The target is RNA 2',3'-cyclic phosphodiesterase from Sutcliffiella cohnii.

Target sequence: MNTQKHYFLAVKLPETIKNDFALYTEKIKDELPFQRWVHREDLHITLAFLGYATEEQLHNINKIMPSIAKKYEALSLKLTTLNTFGKKESPRILWYGVEDNSELHALRQDIFLECERLGFSLDKRPFHPHITLARKWKGGNFSEEFLIPFHTINRLFLASEFVLYQTNLQSVPKYEIIHSYTFKEG

Starting minibinder sequence: SSFSLSSARKKRVRRRFYMSVLSDLESYMSYNNLNASSYSDEELRELFEELYDEKEERYYFPSKEFNEAMETESEEEEEEFIEEFLEQLRKENQ

All structures and binding effects described here are computed predictions, not measurements.

In the binder's helix 1, Tyr28 has no steady partner, while Tyr31 rests on target Gln4. Does Y28D+Y31F favour binding or disfavour it?

Prediction: Disfavours it strongly. The mutant has no reliable bound pose, so contacts cannot explain the loss. The starting design remains the incumbent, the best so far.

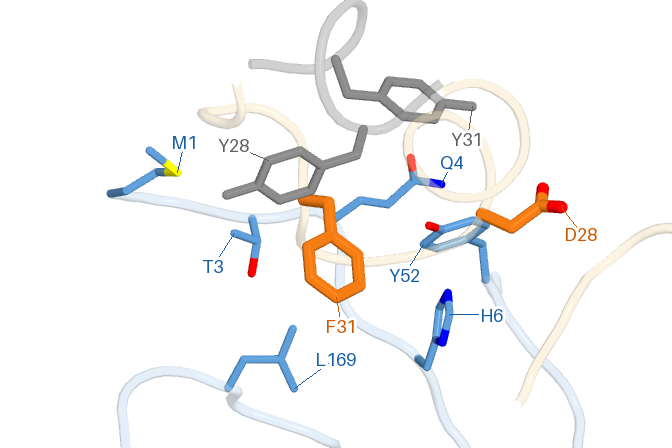
Y28D+Y31F laid onto the starting pose near target Gln4, Tyr52 and Leu169, with old side chains gray, new ones orange and target residues blue. Dashes in these pictures mark polar contacts in a single prediction; the text counts only contacts that most of the models share.

Binder Phe61, in helix 2, nestles among target Phe85, Trp95, His128 and His130, and binder Asn67 grazes that same Phe85. What's the binding verdict on F61Q+N67I?

Prediction: Unfavourable, with weaker binding and an uncertain pose. Polar glutamine is probably a poor substitute for a ring in this aromatic patch.

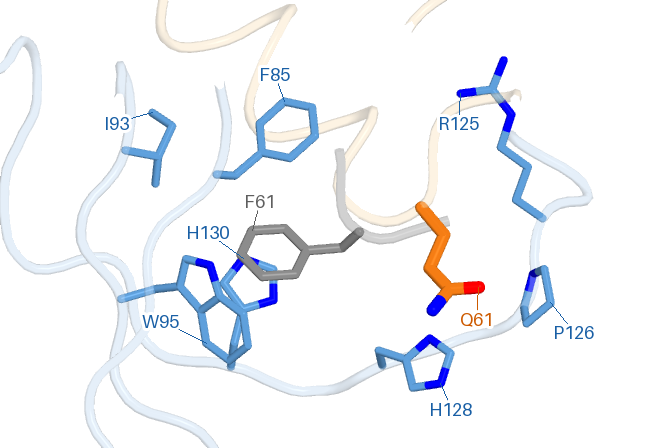
F61Q among target Phe85, Trp95, His128 and His130.

Binder Arg58 lies against target Phe49 and has a backbone hydrogen bond with target Arg125, while binder Phe61 occupies the aromatic patch. Which direction does affinity move with R58M+F61Q?

Prediction: Downward, again without a dependable pose. Two losing mutants now share F61Q, which casts suspicion on it without isolating it.

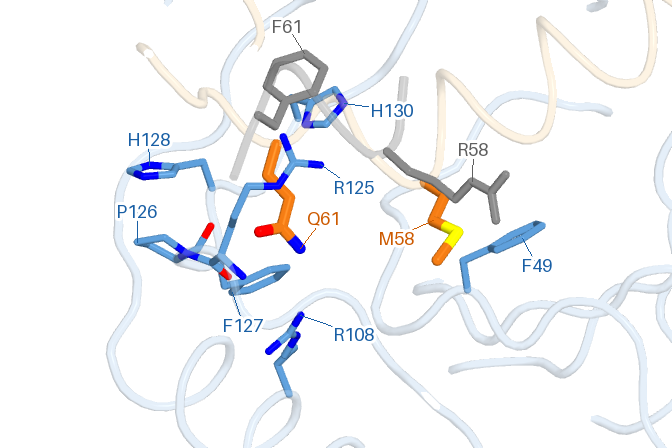
R58M+F61Q near target Phe49, Arg125 and His128.

Binder Glu57 touches target Ile93, hydrogen-bonds to Thr132 and forms a salt bridge with Arg135. Binder Glu78 pairs with target Lys87 and Arg92. Binder Glu54 grazes target His6, and binder Leu34 has no steady partner. Does L34I+E54L+E57L+E78H favour binding or disfavour it?

Prediction: Disfavours it strongly. The mutant cannot be placed confidently, plausibly because acids that matched the target's positive charges are gone.

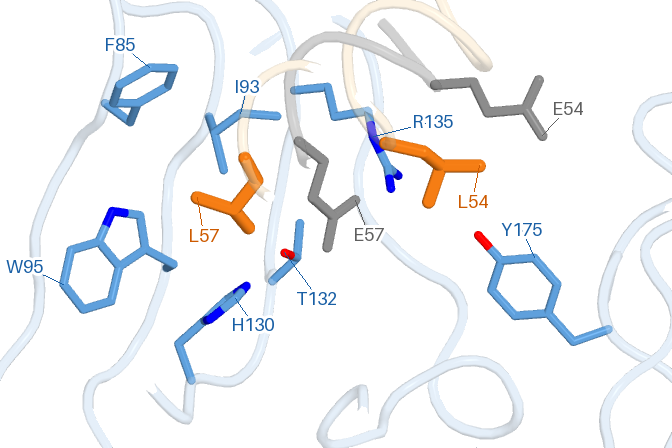
E54L+E57L near target Thr132, Arg135 and Tyr175.

Binder Asp53, in helix 2, forms salt bridges with target Arg36 and Arg92 and touches Arg135. Binder Met70, in helix 3, brushes target Lys87. What's the binding verdict on D53Y+M70R?

Prediction: Favourable, with stronger binding, and this mutant becomes the incumbent. Tyr53 hydrogen-bonds to target Gln35, lies against Arg36 and Arg135, and makes a backbone hydrogen bond with the latter. Binder Glu50 gains a salt bridge to target Arg36. Arg70 sits near like charges on target Lys87 and Arg92, so the tyrosine seems the likelier benefit, though the mutations arrive together.

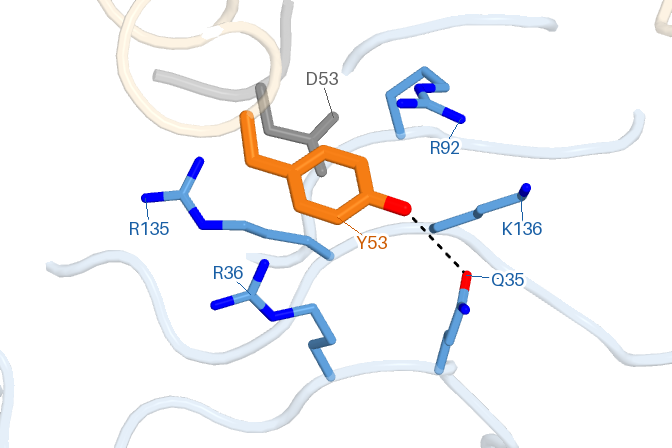
D53Y beside target Gln35, Arg36 and Arg135.

Binder Tyr53 now engages target Gln35, Arg36 and Arg135, and binder Arg58 meets target Phe49 and Arg125. Binder Glu71 bonds backbone to backbone with target Lys88, while binder Glu75 skims target Lys87 and Ser90. Which direction does affinity move with Y53D+R58L+E71D+E75R?

Prediction: Downward. Asp53 recovers its salt bridges, Leu58 keeps the old contacts and Arg75 hydrogen-bonds to target Ser90, but the bonds to target Gln35 and Lys88 disappear. Charge pairing at position 53 may be worth less than the tyrosine's fit.

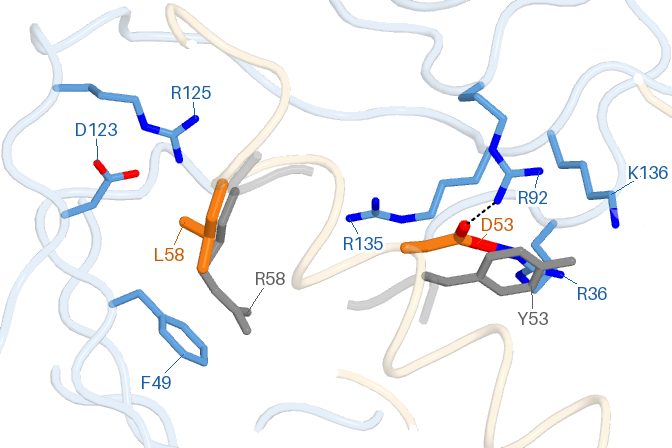
Y53D+R58L near target Arg36, Phe49, Arg92 and Arg135.

Binder Tyr52 hydrogen-bonds to target Arg92, binder Tyr53 to target Gln35, and the binder's Glu71 backbone to target Lys88. Binder Asn32 has no steady contact. Does N32E+Y52F+Y53I+E71G favour binding or disfavour it?

Prediction: Disfavours it strongly. Phe52 and Ile53 still touch target Arg92 and Arg135 respectively, but all three hydrogen bonds are lost. A new salt bridge from Glu32 to target Lys5 apparently cannot compensate.

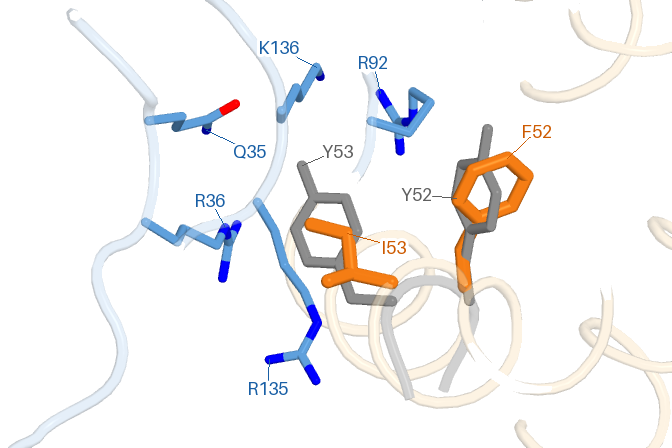
Y52F+Y53I near target Gln35, Arg92 and Arg135.

Binder Glu73, in a loop, leans on target Lys87, while binder Tyr53 spans target Gln35, Arg36 and Arg135. What's the binding verdict on Y53M+E73G?

Prediction: Unfavourable, with much weaker binding. Met53 covers both arginines and target Lys136 but makes neither of the tyrosine's hydrogen bonds. Gly73 gains a backbone bond with target Lys87. Bulk alone seems insufficient at 53, although glycine may also loosen the loop.

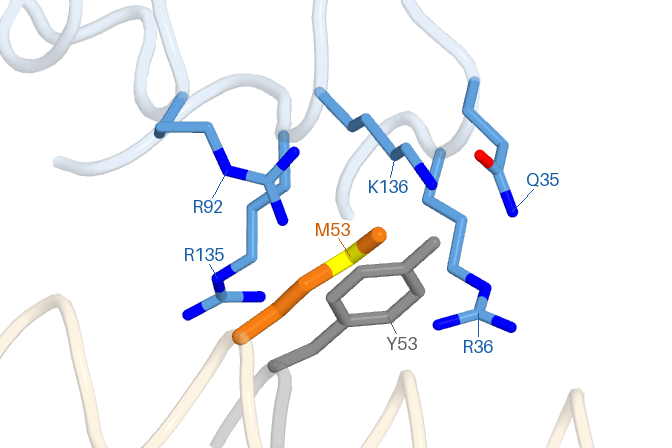
Y53M beside target Gln35, Arg36, Arg135 and Lys136.

In helix 4, binder Glu75 skims target Lys87 and Ser90, and binder Glu78 forms salt bridges with target Lys87 and Arg92. Which direction does affinity move with E75R+E78R?

Prediction: Sharply downward, and no trustworthy pose emerges. Both charges are reversed beside a basic patch, making repulsion the likely cause.

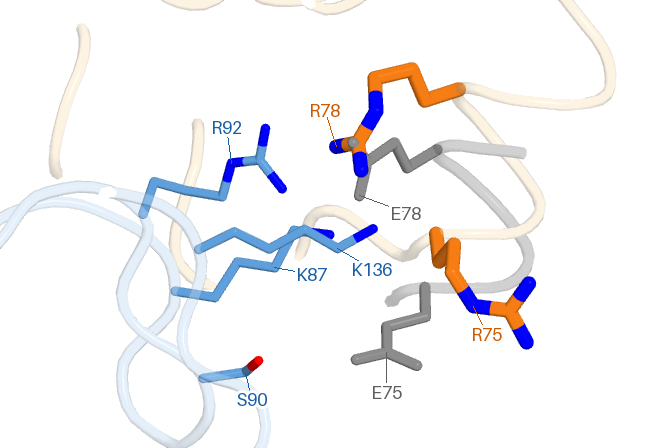
E75R+E78R laid onto the incumbent's pose near target Lys87, Ser90 and Arg92.

Binder Tyr60 covers target Phe85, Gly86, Arg92 and Ile93, and binder Phe61 meets target Phe85, Trp95 and His130. Binder Glu73 touches target Lys87, and binder Glu78 pairs with that lysine and target Arg92. Does Y60I+F61Y+E73N+E78K favour binding or disfavour it?

Prediction: Disfavours it strongly, leaving the pose unresolved. Disturbed aromatic packing and another charge reversal at 78 could each contribute.

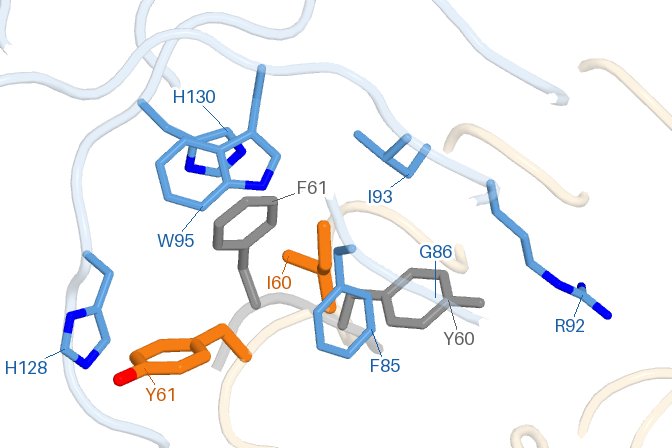
Y60I+F61Y near target Phe85, Ile93, Trp95 and His130.

Binder Glu50 pairs with target Arg36 and Lys174, and binder Tyr52 hydrogen-bonds to target Arg92. Binder Tyr59 grazes target Arg125, and binder Asn67 rests on target Phe85. What's the binding verdict on E50G+Y52L+Y59F+N67G?

Prediction: Unfavourable, with much weaker binding. Phe59 gains a backbone hydrogen bond with target Arg125, but the other three positions lose most or all of their contacts, and binder Tyr53 releases target Gln35. The glycines may also destabilise their helices.

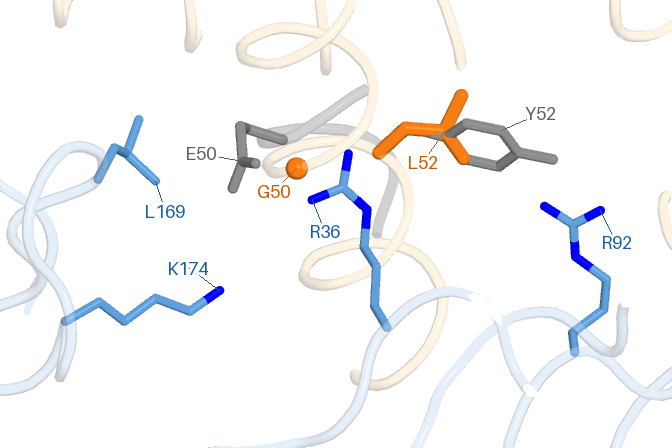
E50G+Y52L near target Arg36, Arg92 and Lys174.

Binder Glu54 forms a salt bridge with target Lys174 and hydrogen-bonds to Tyr175. Binder Arg58 meets target Phe49 and Arg125, binder Glu71 bonds to the target's Lys88 backbone, and binder Glu75 skims target Lys87 and Ser90. Which direction does affinity move with E54R+R58M+E71D+E75R?

Prediction: Sharply downward, with no reliable pose. Two acids near target lysines become arginines, which probably spoils the charge match.

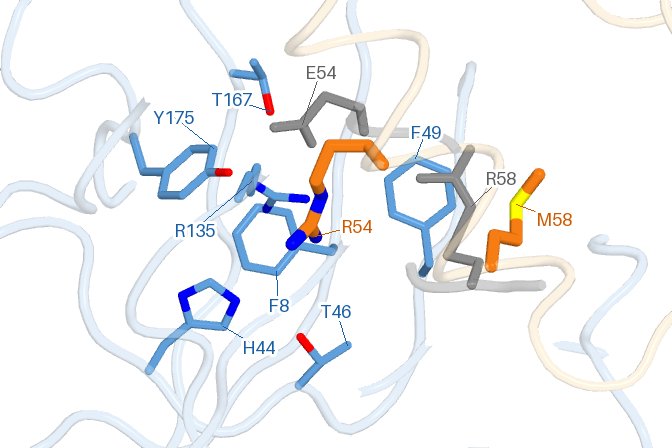
E54R+R58M near target Phe49, Arg135 and Tyr175.

Binder Glu54 holds target Lys174 and Tyr175, while binder Phe61 sits against target Phe85, Trp95 and His130. Does E54Q+F61I favour binding or disfavour it?

Prediction: Disfavours it. Gln54 keeps the hydrogen bond to target Tyr175 but loses the salt bridge. Ile61 reaches target Phe85 and His128 but misses Trp95 and His130. The lost charge, the lost ring or both may be responsible.

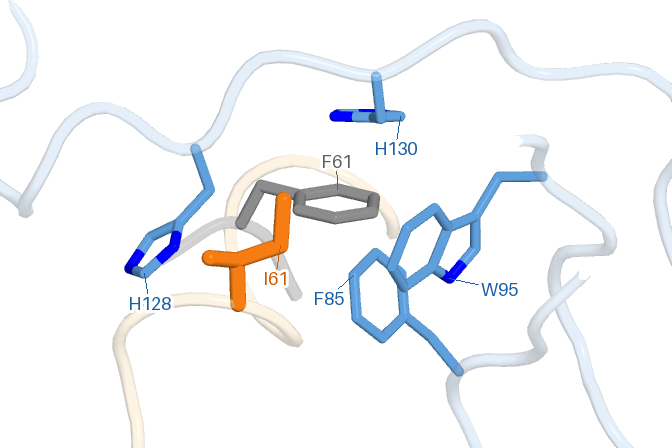
F61I among target Phe85, Trp95, His128 and His130.

Binder Pro62, at the end of helix 2, presses against target Arg125, Pro126 and His128. Binder Glu71 shares a backbone hydrogen bond with target Lys88. What's the binding verdict on P62G+E71Q?

Prediction: Favourable, with stronger binding, and both mutations pass into the incumbent. Gln71 hydrogen-bonds to the backbone of target Gly86 and Lys88, while Gly62 makes little contact. The added bond may help, or removing proline may relax the helix end.

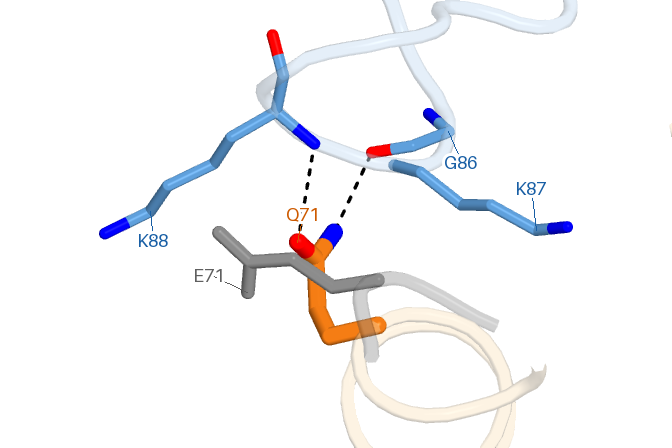
E71Q beside target Gly86, Lys87 and Lys88.

In helix 1, binder Ser30 has no steady partner and binder Ser27 touches target Tyr52. In helix 3, binder Asn67 grazes target Phe85 and binder Gln71 bonds to target Gly86 and Lys88. Which direction does affinity move with S27N+S30R+N67I+Q71E?

Prediction: Upward, making this mutant the incumbent. Ile67 settles against target Phe85, and the restored Glu71 touches target Lys88 and regains its backbone bond. Binder Glu75 gains a salt bridge to target Lys87 and a hydrogen bond to Ser90. Asn27 and Arg30 make little or no contact, so the gain plausibly comes from helices 3 and 4, including the nonpolar match of isoleucine to an aromatic ring.

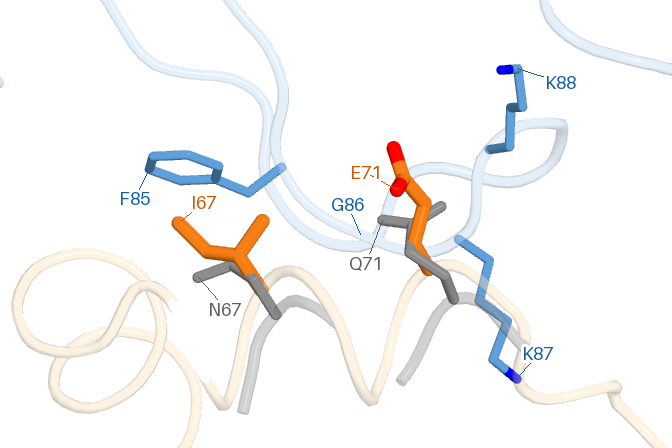
N67I+Q71E near target Phe85, Gly86 and Lys88.

Binder Tyr60 lies across target Phe85, Gly86, Arg92 and Ile93, and binder Glu73 leans on target Lys87. Does Y60W+E73D favour binding or disfavour it?

Prediction: Disfavours it. Asp73 makes a backbone hydrogen bond with target Lys87, but Trp60 misses target Ile93. Binder Tyr53 and Ile67 also lose target Gln35 and Phe85 respectively, suggesting that the larger ring shifts the surrounding fit.

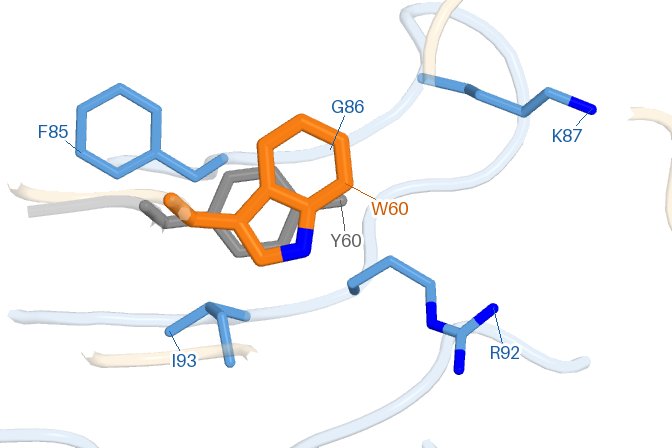
Y60W near target Phe85, Gly86, Arg92 and Ile93.

Binder Tyr31 hydrogen-bonds with target Asn2 and Gln4 and touches target Tyr52. Binder Arg58 and Ile67 rest on target Phe49 and Phe85 respectively, and binder Arg70 sits near target Lys87 and Arg92. What's the binding verdict on Y31L+R58Y+I67F+R70L?

Prediction: Unfavourable, with much weaker binding. Tyr58 adds contact with target Thr46, and Leu70 meets target Arg92 without a like charge. However, Leu31 loses target Asn2 and Tyr52, Phe67 slips off target Phe85, and binder Tyr53 releases target Gln35. These losses seem to outweigh any relief from repulsion.

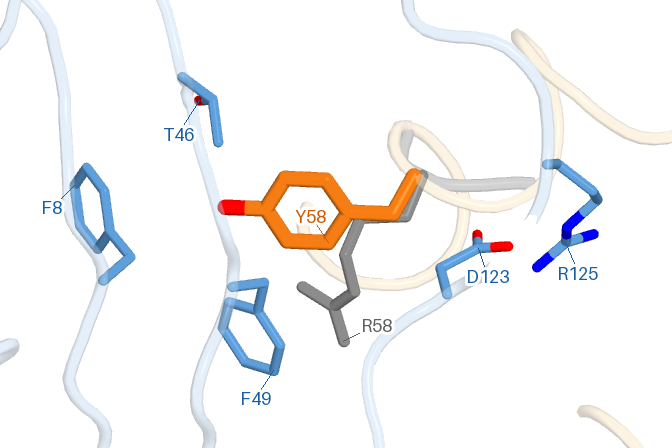
R58Y near target Thr46, Phe49 and Arg125.

Binder Tyr28 contacts target Tyr52 and Leu169. Binder Glu50 pairs with target Arg36 and Lys174, binder Glu54 holds target Lys174 and Tyr175, and binder Gly62 grazes target Arg125 and Pro126. Which direction does affinity move with Y28K+E50I+E54I+G62E?

Prediction: Sharply downward. Lys28 bonds to the target's Gln4 backbone, and Ile50 and Ile54 find target Leu169 and Phe49 respectively. Glu62 pairs with target Arg125 but also approaches the target's negative Asp123. The new nonpolar contacts probably fail to repay the salt bridges lost at 50 and 54.

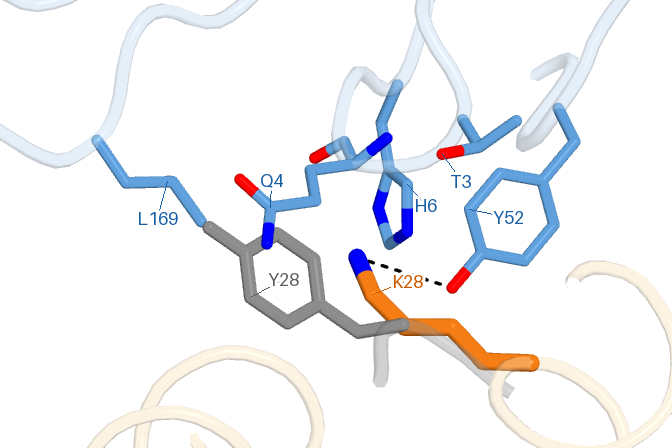
Y28K near target Gln4, Tyr52 and Leu169.

The best design is the incumbent produced by S27N+S30R+N67I+Q71E. It differs from the start by S27N+S30R+D53Y+P62G+N67I+M70R and is predicted to bind far better, with a confidently modelled interface.

Final sequence: SSFSLSSARKKRVRRRFYMSVLSDLENYMRYNNLNASSYSDEELRELFEELYYEKEERYYFGSKEFIEARETESEEEEEEFIEEFLEQLRKENQ

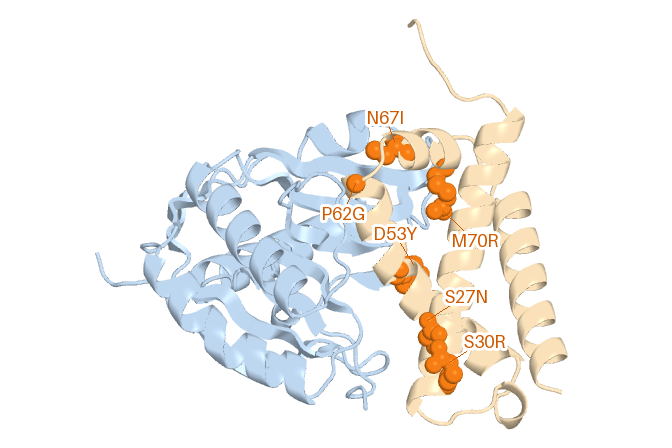
The whole final complex, with the target pale blue, the binder pale orange and side chains that differ from the start as orange spheres.

The predictions favour a binder whose helix 2 combines aromatic rings with acids, though every mutant carries several mutations, so single-position preferences are inferences. The favoured rings are Tyr52 against target Arg92, Tyr53 across target Arg36 and Arg135 with a hydrogen bond to Gln35, and Tyr60 and Phe61 on the patch around target Phe85. Isoleucine at binder position 67 extends that packing, binder Tyr28 and Tyr31 add contacts from helix 1, and position 62 tolerates glycine.

The predictions also favour glutamates facing the target's basic residues: 50 and 54 toward target Arg36 and Lys174, 57 toward target Arg135, and 75 and 78 toward the patch of target Lys87 and Arg92. They argue against neutralising or reversing those charges, removing the ring at 61, enlarging the ring at 60, or making changes that pull binder Tyr53 away from target Gln35.